The target is a cytoplasmic protein, or possibly one domain of it: MDPAQLERLVTVVMPYGKHKGTAIADLPGNYLNWFAREGFPPGDIGRLLALMHEIDHNGLSHLLVPLRAARKG

The starting nanobody, numbered sequentially along its chain: EVQLVESGGGLVQPGRSLTLSCAASGFTSSIYTDGWYRQAPGKQRELVAAILLILTKYADSVKGRFTISRDNAKNSIYLQMNSLRPEDTALYYCARRQLVGGYTIQVWGQGTQVTVSS

Folding the sequences together gives this model.
């Protein structure tokens, strides 16, 4: 299992674009869908965007709530 | 070449258990979602269970009876099916969604038949 990938969704922020500075887990679904249509960027940021899109696609976003709560601490 | 190969289907009596296996080969090490789907005659294919990292999802009709799991060392995905019912009779497919060249691609296995009958 690789739960560290899930934690990165709430700690890593978008490094560029319209939502620069927003945590990957907080990006709007329509923004993630745009990447899915146009192609996810190469490298680590693209993998995190694709993971977040997969979580949204499967209706699993609610499972990230505990990770957000832990980070606010 | 990417492949998913299911096994473990068969004819079993109601109330019995069966384990389906899916061997994955030729896939990259990117993040991916694995799932089991089923299709009974005259019905649409439906999601049975999915696994993404440690996150799992089940169809309401199988919750508490079926368990999806993954063994990364063996590159295999399993579906443990307990308390089988005749309505579980279907062709069961393994599927994987993964990122390839910037796009999400879904790959399907050929399916394994499960028949639950007296």
């Amino acid at each position: 299992m690789d739960p560290a990938q899930l934690e990165r969704l709430v700690t890593v922020v978008m490094p560029y674009g319209k939502h620069k500075g927003t945590a990957i887990a907080d990006l709007p679904g329509n923004y993630l869908n745009w990447f899915a249509r146009e192609g996810f960027p190469p490298g680590d940021i693209g993998r995190l965007l694709a993971l977040m899109h997969e979580i949204d696609h499967n209706g699993l976003s609610h499972l990230l709530v505990p990770l957000r709560a832990a980070r606010k601490g | 070449e990417v492949q998913l190969v299911e096994s473990g289907g068969g004819l079993v009596q109601p109330g019995r258990s069966l384990t389906l296996s899916c061997a994955a080969s030729g896939f990259t090490s990117s993040i991916y979602t694995d799932g089991w789907y089923r299709q009974a005659p005259g019905k649409q294919r439906e999601l049975v269970a999915a696994i993404l990292l440690i996150l799992t999802k089940y169809a309401d009709s199988v919750k508490g009876r079926f368990t999806i799991s993954r063994d990364n060392a063996k590159n295999s995905i399993y579906l443990q099916m307990n308390s089988l019912r005749p309505e579980d009779t279907a062709l069961y497919y393994c599927a994987r969604r993964q990122l390839v060249g910037g796009y999400t691609i879904q790959v399907w296995g050929q399916g394994t038949q499960v028949t639950v009958s007296s």

All structures and outcomes here come from computation, not from experiment.

Grafting Ile54Ala onto the starting design, the initial reference, leaves its predicted grip on the target about the same. Ile54, in the binder's CDR2, rests against target Pro3 and Leu6, whereas alanine makes no lasting contact. That packing appears dispensable, and the reference keeps isoleucine.

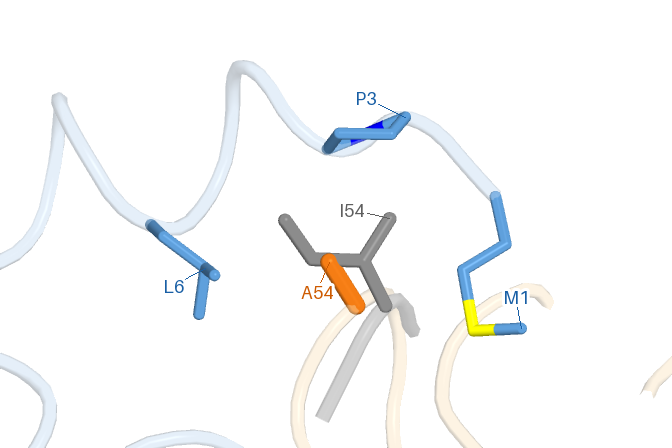
Ile54Ala near target Met1, Pro3 and Leu6, with the old side chain gray, the new one orange and target residues blue. Only one of the repeated predictions is pictured each time, with dashes for its possible hydrogen bonds; the description keeps to bonds found in a majority of the models.

The modelled interface after Tyr103Arg is plausibly as stable as before. In CDR3, Tyr103 lies against target Glu38 and Gly39 and hydrogen-bonds to the Glu38 backbone. Arginine bonds to the backbone of target Arg37 instead, which may make for an even trade. Tyrosine stays.

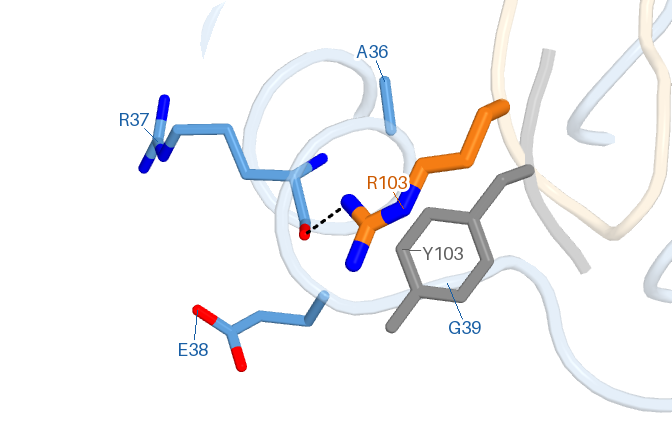
Tyr103Arg beside target Arg37, Glu38 and Gly39.

The Lys57Met candidate looks like a step backward in the prediction. Lys57, in CDR2, hydrogen-bonds to the backbone of target Asn58 and leans on target Leu60. With methionine, the binder cannot be placed reliably. Methionine is similarly long but cannot donate a hydrogen bond, which suggests that lysine's polar tip matters.

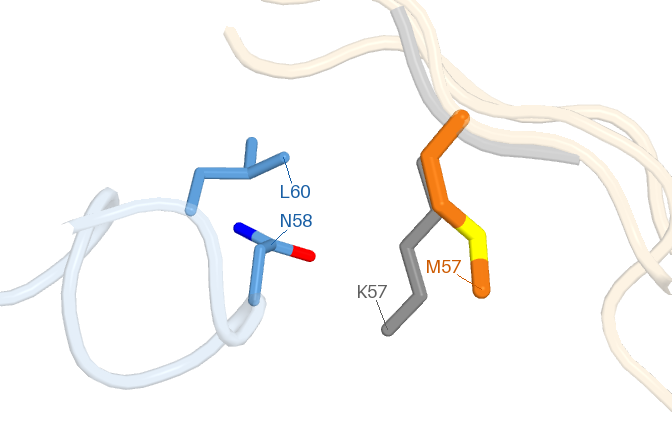
Lys57Met laid onto the reference pose, near target Asn58 and Leu60.

In silico, Leu55Asp + Arg97Phe should lower affinity for the target. Leu55 in CDR2 sits among target Leu6, Ile55, Leu60 and Leu63, while Arg97 in CDR3 forms a salt bridge with target Glu54 and lies against His57. No dependable pose emerges. Putting a charge in a hydrophobic patch and removing a salt bridge could each be responsible.

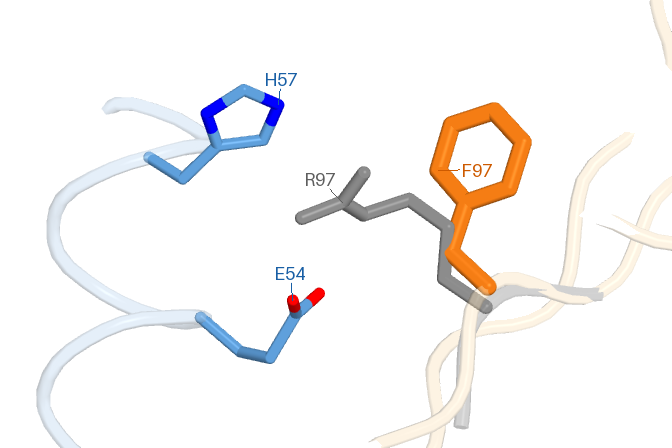
Arg97Phe laid onto the reference pose, near target Glu54 and His57.

For Tyr32Arg + Leu53Ala, binding is expected to rise sharply. Neither tyrosine nor arginine at CDR1 position 32 holds a steady contact with the target. In CDR2, alanine gives up leucine's packing against target Leu6 and Leu51 and meets Met1 instead. A smaller side chain may let the loop settle better, but the contacts do not explain so large a gain, and neither substitution is tested alone. This candidate becomes the reference.

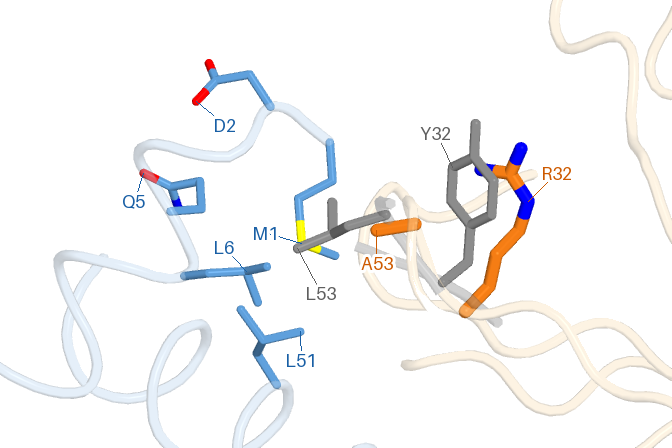
Tyr32Arg + Leu53Ala, with target Met1, Leu6 and Leu51.

Ser30Asp is predicted to be favorable for binding. Serine and aspartate at this CDR1 position both only graze target Met1, so the contacts offer no explanation, although the added negative charge might act over a longer range. Asp30 is carried forward.

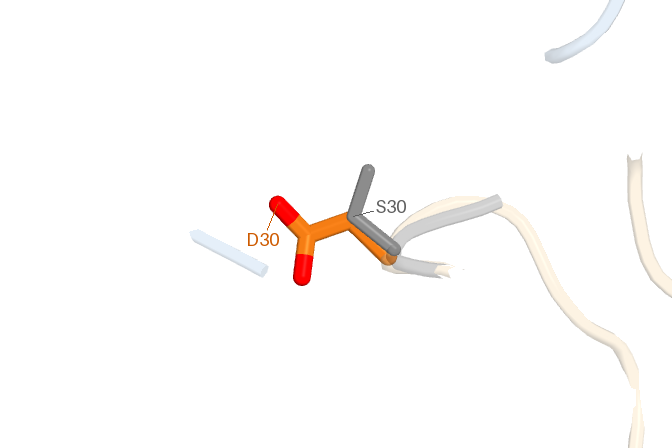
Ser30Asp, with no target residue close enough to be drawn.

Grafting Lys57Tyr + Tyr103Val onto the reference greatly loosens its predicted grip. The original side chains hydrogen-bond to the target backbone, Lys57 at Asn58 and Tyr103 at Glu38, and the candidate has no trustworthy pose. Valine's side chain cannot form such a bond, and a rigid tyrosine may not reach where lysine does, so either change could contribute.

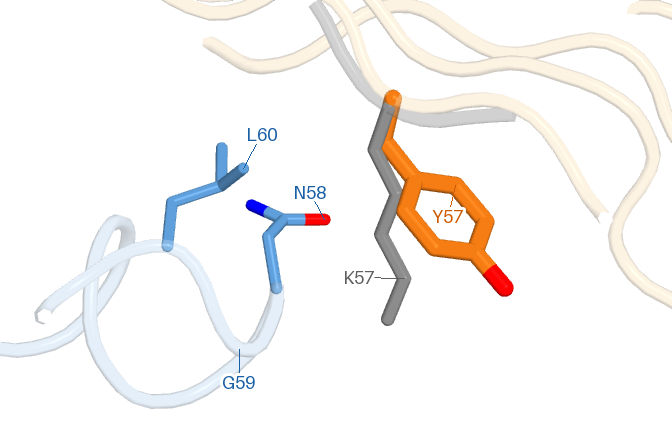
Lys57Tyr laid onto the reference pose, beside target Asn58, Gly59 and Leu60.

The modelled interface after Arg97His + Gly102Asp is plausibly much less stable. In the reference, Arg97 pairs with target Glu54, and Gly102 in CDR3 makes a backbone-to-backbone hydrogen bond with target Phe40. The candidate's placement is uncertain. Histidine, shorter and mostly neutral, is unlikely to sustain the salt bridge, and aspartate may add a penalty by bringing charge near a nonpolar stretch of target loop.

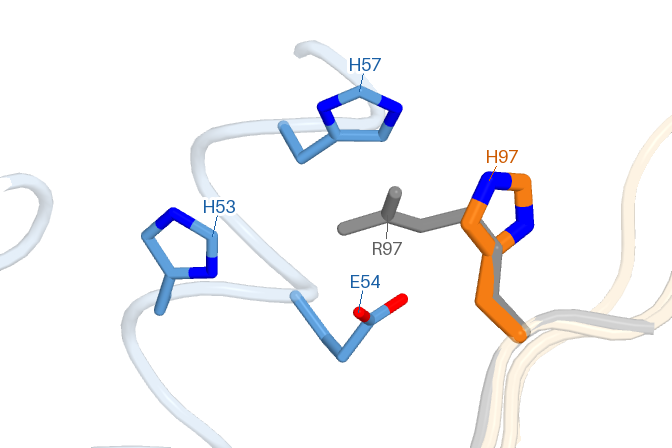
Arg97His laid onto the reference pose, near target His53, Glu54 and His57.

The Leu52Trp + Gly102Ile candidate looks like a large step backward in the prediction. Leu52 in CDR2 fits against target Glu54 and Ile55, and Gly102 bonds to the backbone of target Phe40. Both substitutions add bulk close to the target, and no convincing pose results. Crowding is a reasonable guess, though it cannot be assigned to either site.

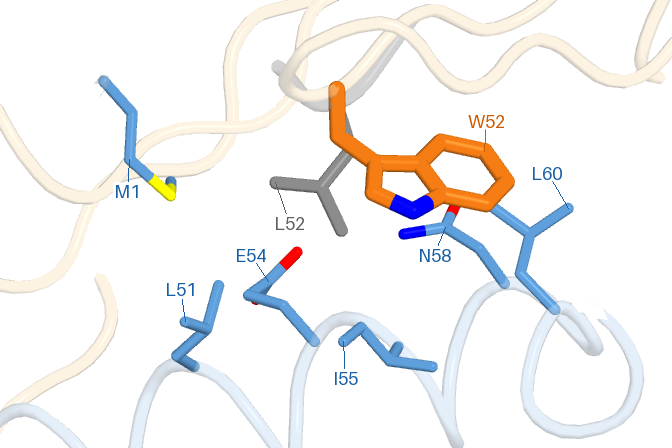
Leu52Trp laid onto the reference pose, near target Leu51, Glu54, Ile55 and Asn58.

In silico, Thr33Tyr + Tyr103Lys should lower affinity substantially. Thr33 in CDR1 hydrogen-bonds to target Glu54 and Asn58; tyrosine presses against both but keeps only the bond to Asn58. Lys103 stays against target Gly39 but leaves Glu38 to bond with the Arg37 backbone. Elsewhere, binder Leu52, Ala53 and Leu99 gain contact with target Leu51, Leu6 and Arg47, respectively, while binder Arg97 loses target His57. The extra packing may fail to repay the disturbance around target Glu54, although Lys103 could share the blame.

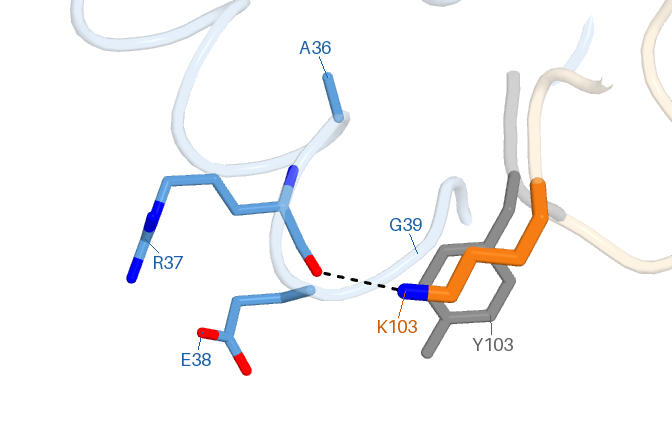
Tyr103Lys beside target Arg37, Glu38 and Gly39.

For Leu55Phe + Gly102Thr, binding is expected to rise. Phe55 keeps target Leu6, Leu60 and Leu63 and trades target Ile55 for Leu64, while binder Ile54 slips off target Pro3. Thr102 preserves the backbone bond to target Phe40 and adds packing against Gly39 and Phe40. An aromatic ring plausibly suits the leucine-rich patch, and threonine offers surface that glycine lacks. Either could supply the gain, and both enter the reference.

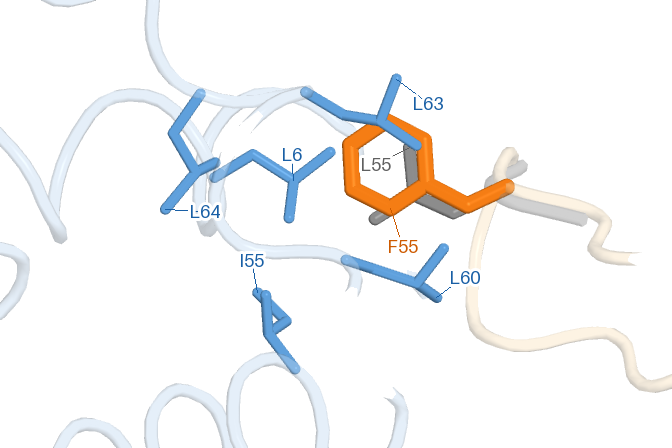
Leu55Phe among target Leu6, Ile55, Leu60, Leu63 and Leu64.

Ala50Tyr + Arg97Pro is predicted to be strongly unfavorable. The binder's Ala50, in CDR2, only brushes target Asn58, while Arg97 supplies the salt bridge to target Glu54. The candidate finds no reliable position on the target. Proline removes the charge and may distort CDR3, and tyrosine may need more room than alanine's site allows.

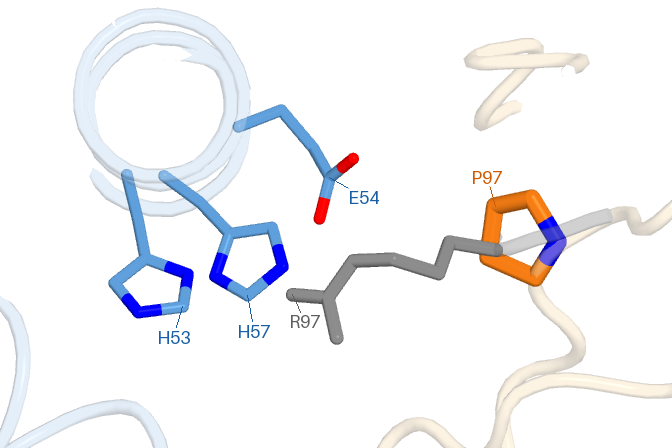
Arg97Pro laid onto the reference pose, near target His53, Glu54 and His57.

Grafting Lys57Arg onto the reference loosens its predicted grip. Arginine retains both the positive charge and the hydrogen bond to the backbone of target Asn58, but rests against Asn58 where lysine rests against target Leu60. Charge and bonding alone therefore seem insufficient, and the slimmer lysine probably fits better.

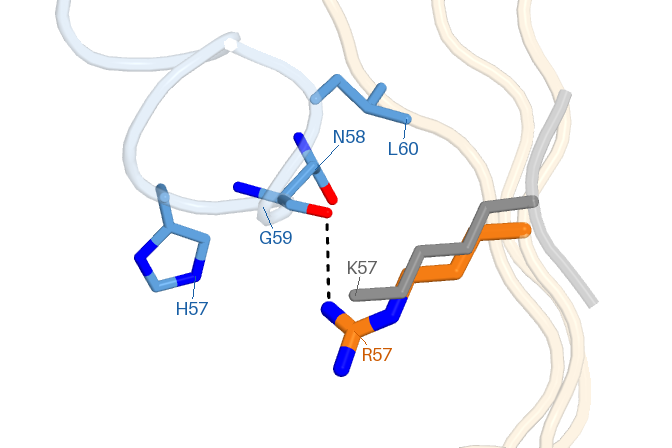
Lys57Arg beside target His57, Asn58, Gly59 and Leu60.

The modelled interface after Thr102Tyr + Thr104Ile is plausibly more stable. Tyr102 keeps the backbone bond to target Phe40 and the contact with Gly39, while its other packing moves from Phe40 to Pro42. Also in CDR3, Ile104 settles against target Phe40 and Glu54, which threonine scarcely reaches. Binder Ile31 loses target Arg47, and binder Leu99 loses target Phe40. Better nonpolar coverage of the target loop may outweigh those losses, and the pair is carried forward together.

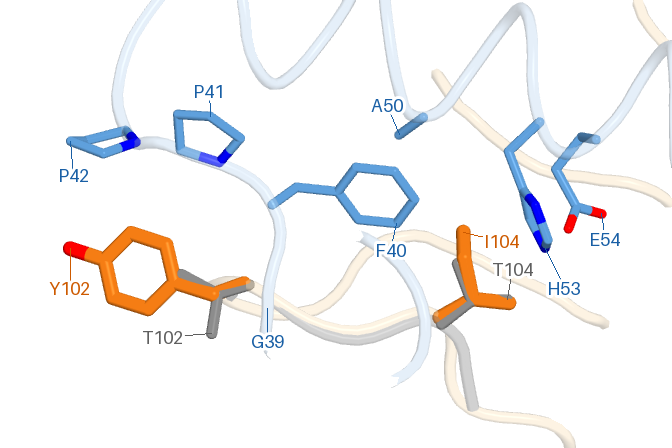
Thr102Tyr + Thr104Ile, with target Gly39, Phe40, Pro42 and Glu54.

The Phe55Val + Arg97Lys candidate looks like a major setback in the prediction. In the reference, Phe55 reaches target Leu6, Leu63 and Leu64, and Arg97 engages target Glu54 and His57. The substitutions preserve hydrophobicity and charge, yet leave the pose unresolved. Valine may be too small for the patch, and lysine may lack the reach and flat bonding group of arginine.

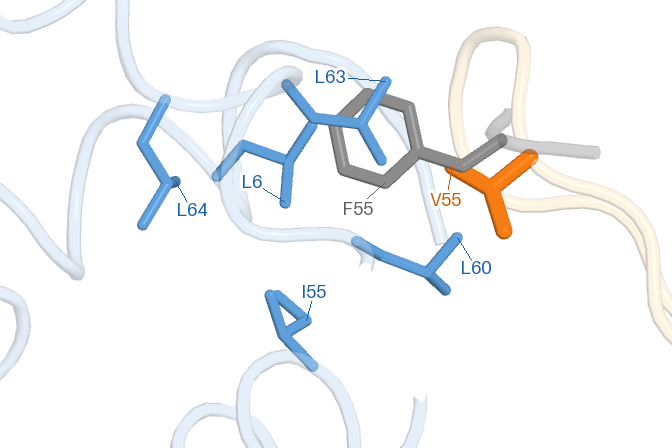
Phe55Val among target Leu6, Leu60, Leu63 and Leu64.

In silico, Arg97Lys + Leu99Arg should lower affinity steeply. Arg97 bridges to target Glu54, and Leu99, also in CDR3, lies against target Arg47 and Ala50. The candidate yields no credible pose. Arginine at 99 could be repelled by target Arg47, but a second poor result with Lys97 also casts suspicion on that substitution.

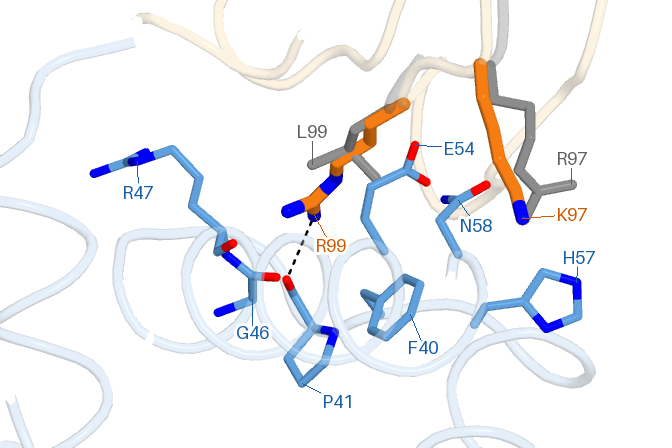
Arg97Lys + Leu99Arg, with target Phe40, Arg47, Glu54 and His57.

For Thr33His + Phe55Trp, binding is expected to fall sharply. Thr33 bonds to target Glu54 and Asn58, and Phe55 occupies the target's leucine patch. With larger rings at both positions, the binder cannot be placed with confidence. Histidine may disrupt the hydrogen bonds, tryptophan may overfill the patch, or both.

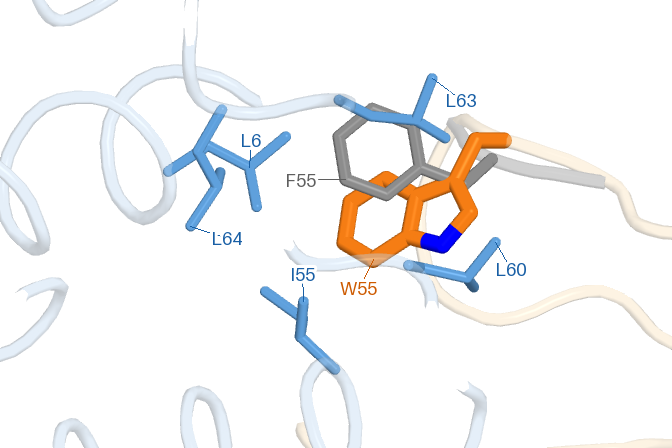
Phe55Trp laid onto the reference pose, among target Leu6, Leu60, Leu63 and Leu64.

The best design carries Ser30Asp + Tyr32Arg + Leu53Ala + Leu55Phe + Gly102Tyr + Thr104Ile. It is predicted to bind far better than the start, and its interface is modelled with confidence.

Its sequence: EVQLVESGGGLVQPGRSLTLSCAASGFTSDIRTDGWYRQAPGKQRELVAAILAIFTKYADSVKGRFTISRDNAKNSIYLQMNSLRPEDTALYYCARRQLVGYYIIQVWGQGTQVTVSS

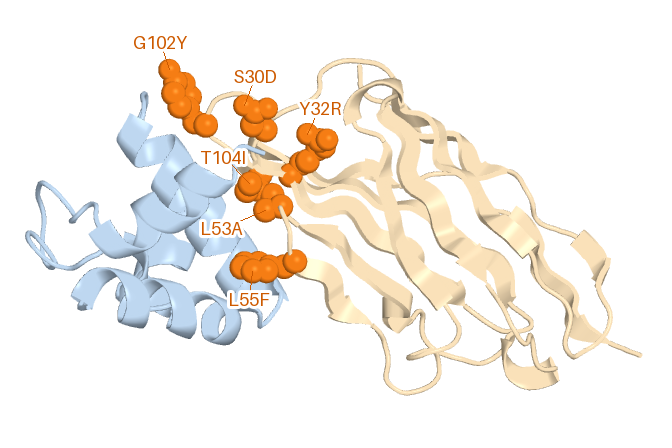
The whole final complex, with the target pale blue, the binder pale orange and the side chains that differ from the start as orange spheres.

The predictions favor a binder that keeps its polar contacts with target Glu54 and Asn58: arginine at 97 for the salt bridge, a small hydrogen-bonding threonine at 33, and lysine at 57 for the Asn58 backbone. The case for Lys57 rests on single substitutions. Every candidate that alters Arg97 or Thr33 also fares worse, though each carries a second change.

Around these contacts, the predictions favor fitted nonpolar side chains: binder Leu52 against target Glu54 and Ile55, Phe55 against target Leu6, Leu63 and Leu64, and Ile31 and Leu99 near target Ala50. Along the target loop from Gly39 to Pro42, they favor binder Tyr102 with Ile104, with the backbone bond to target Phe40 intact. The binder's small Ala53, paired with Arg32, is favored too, as is Asp30, which in the final model forms a salt bridge with target Arg47. Binder positions 54 and 103 show some latitude, accepting alanine and arginine, respectively, in the starting design.

The changes to avoid, judging mostly from paired substitutions, are bulky rings at binder positions 33, 50 and 52, a charged, undersized or oversized residue at 55, and a positive charge at 99. Even swapping lysine and arginine at 57 or 97 goes with weaker predicted binding.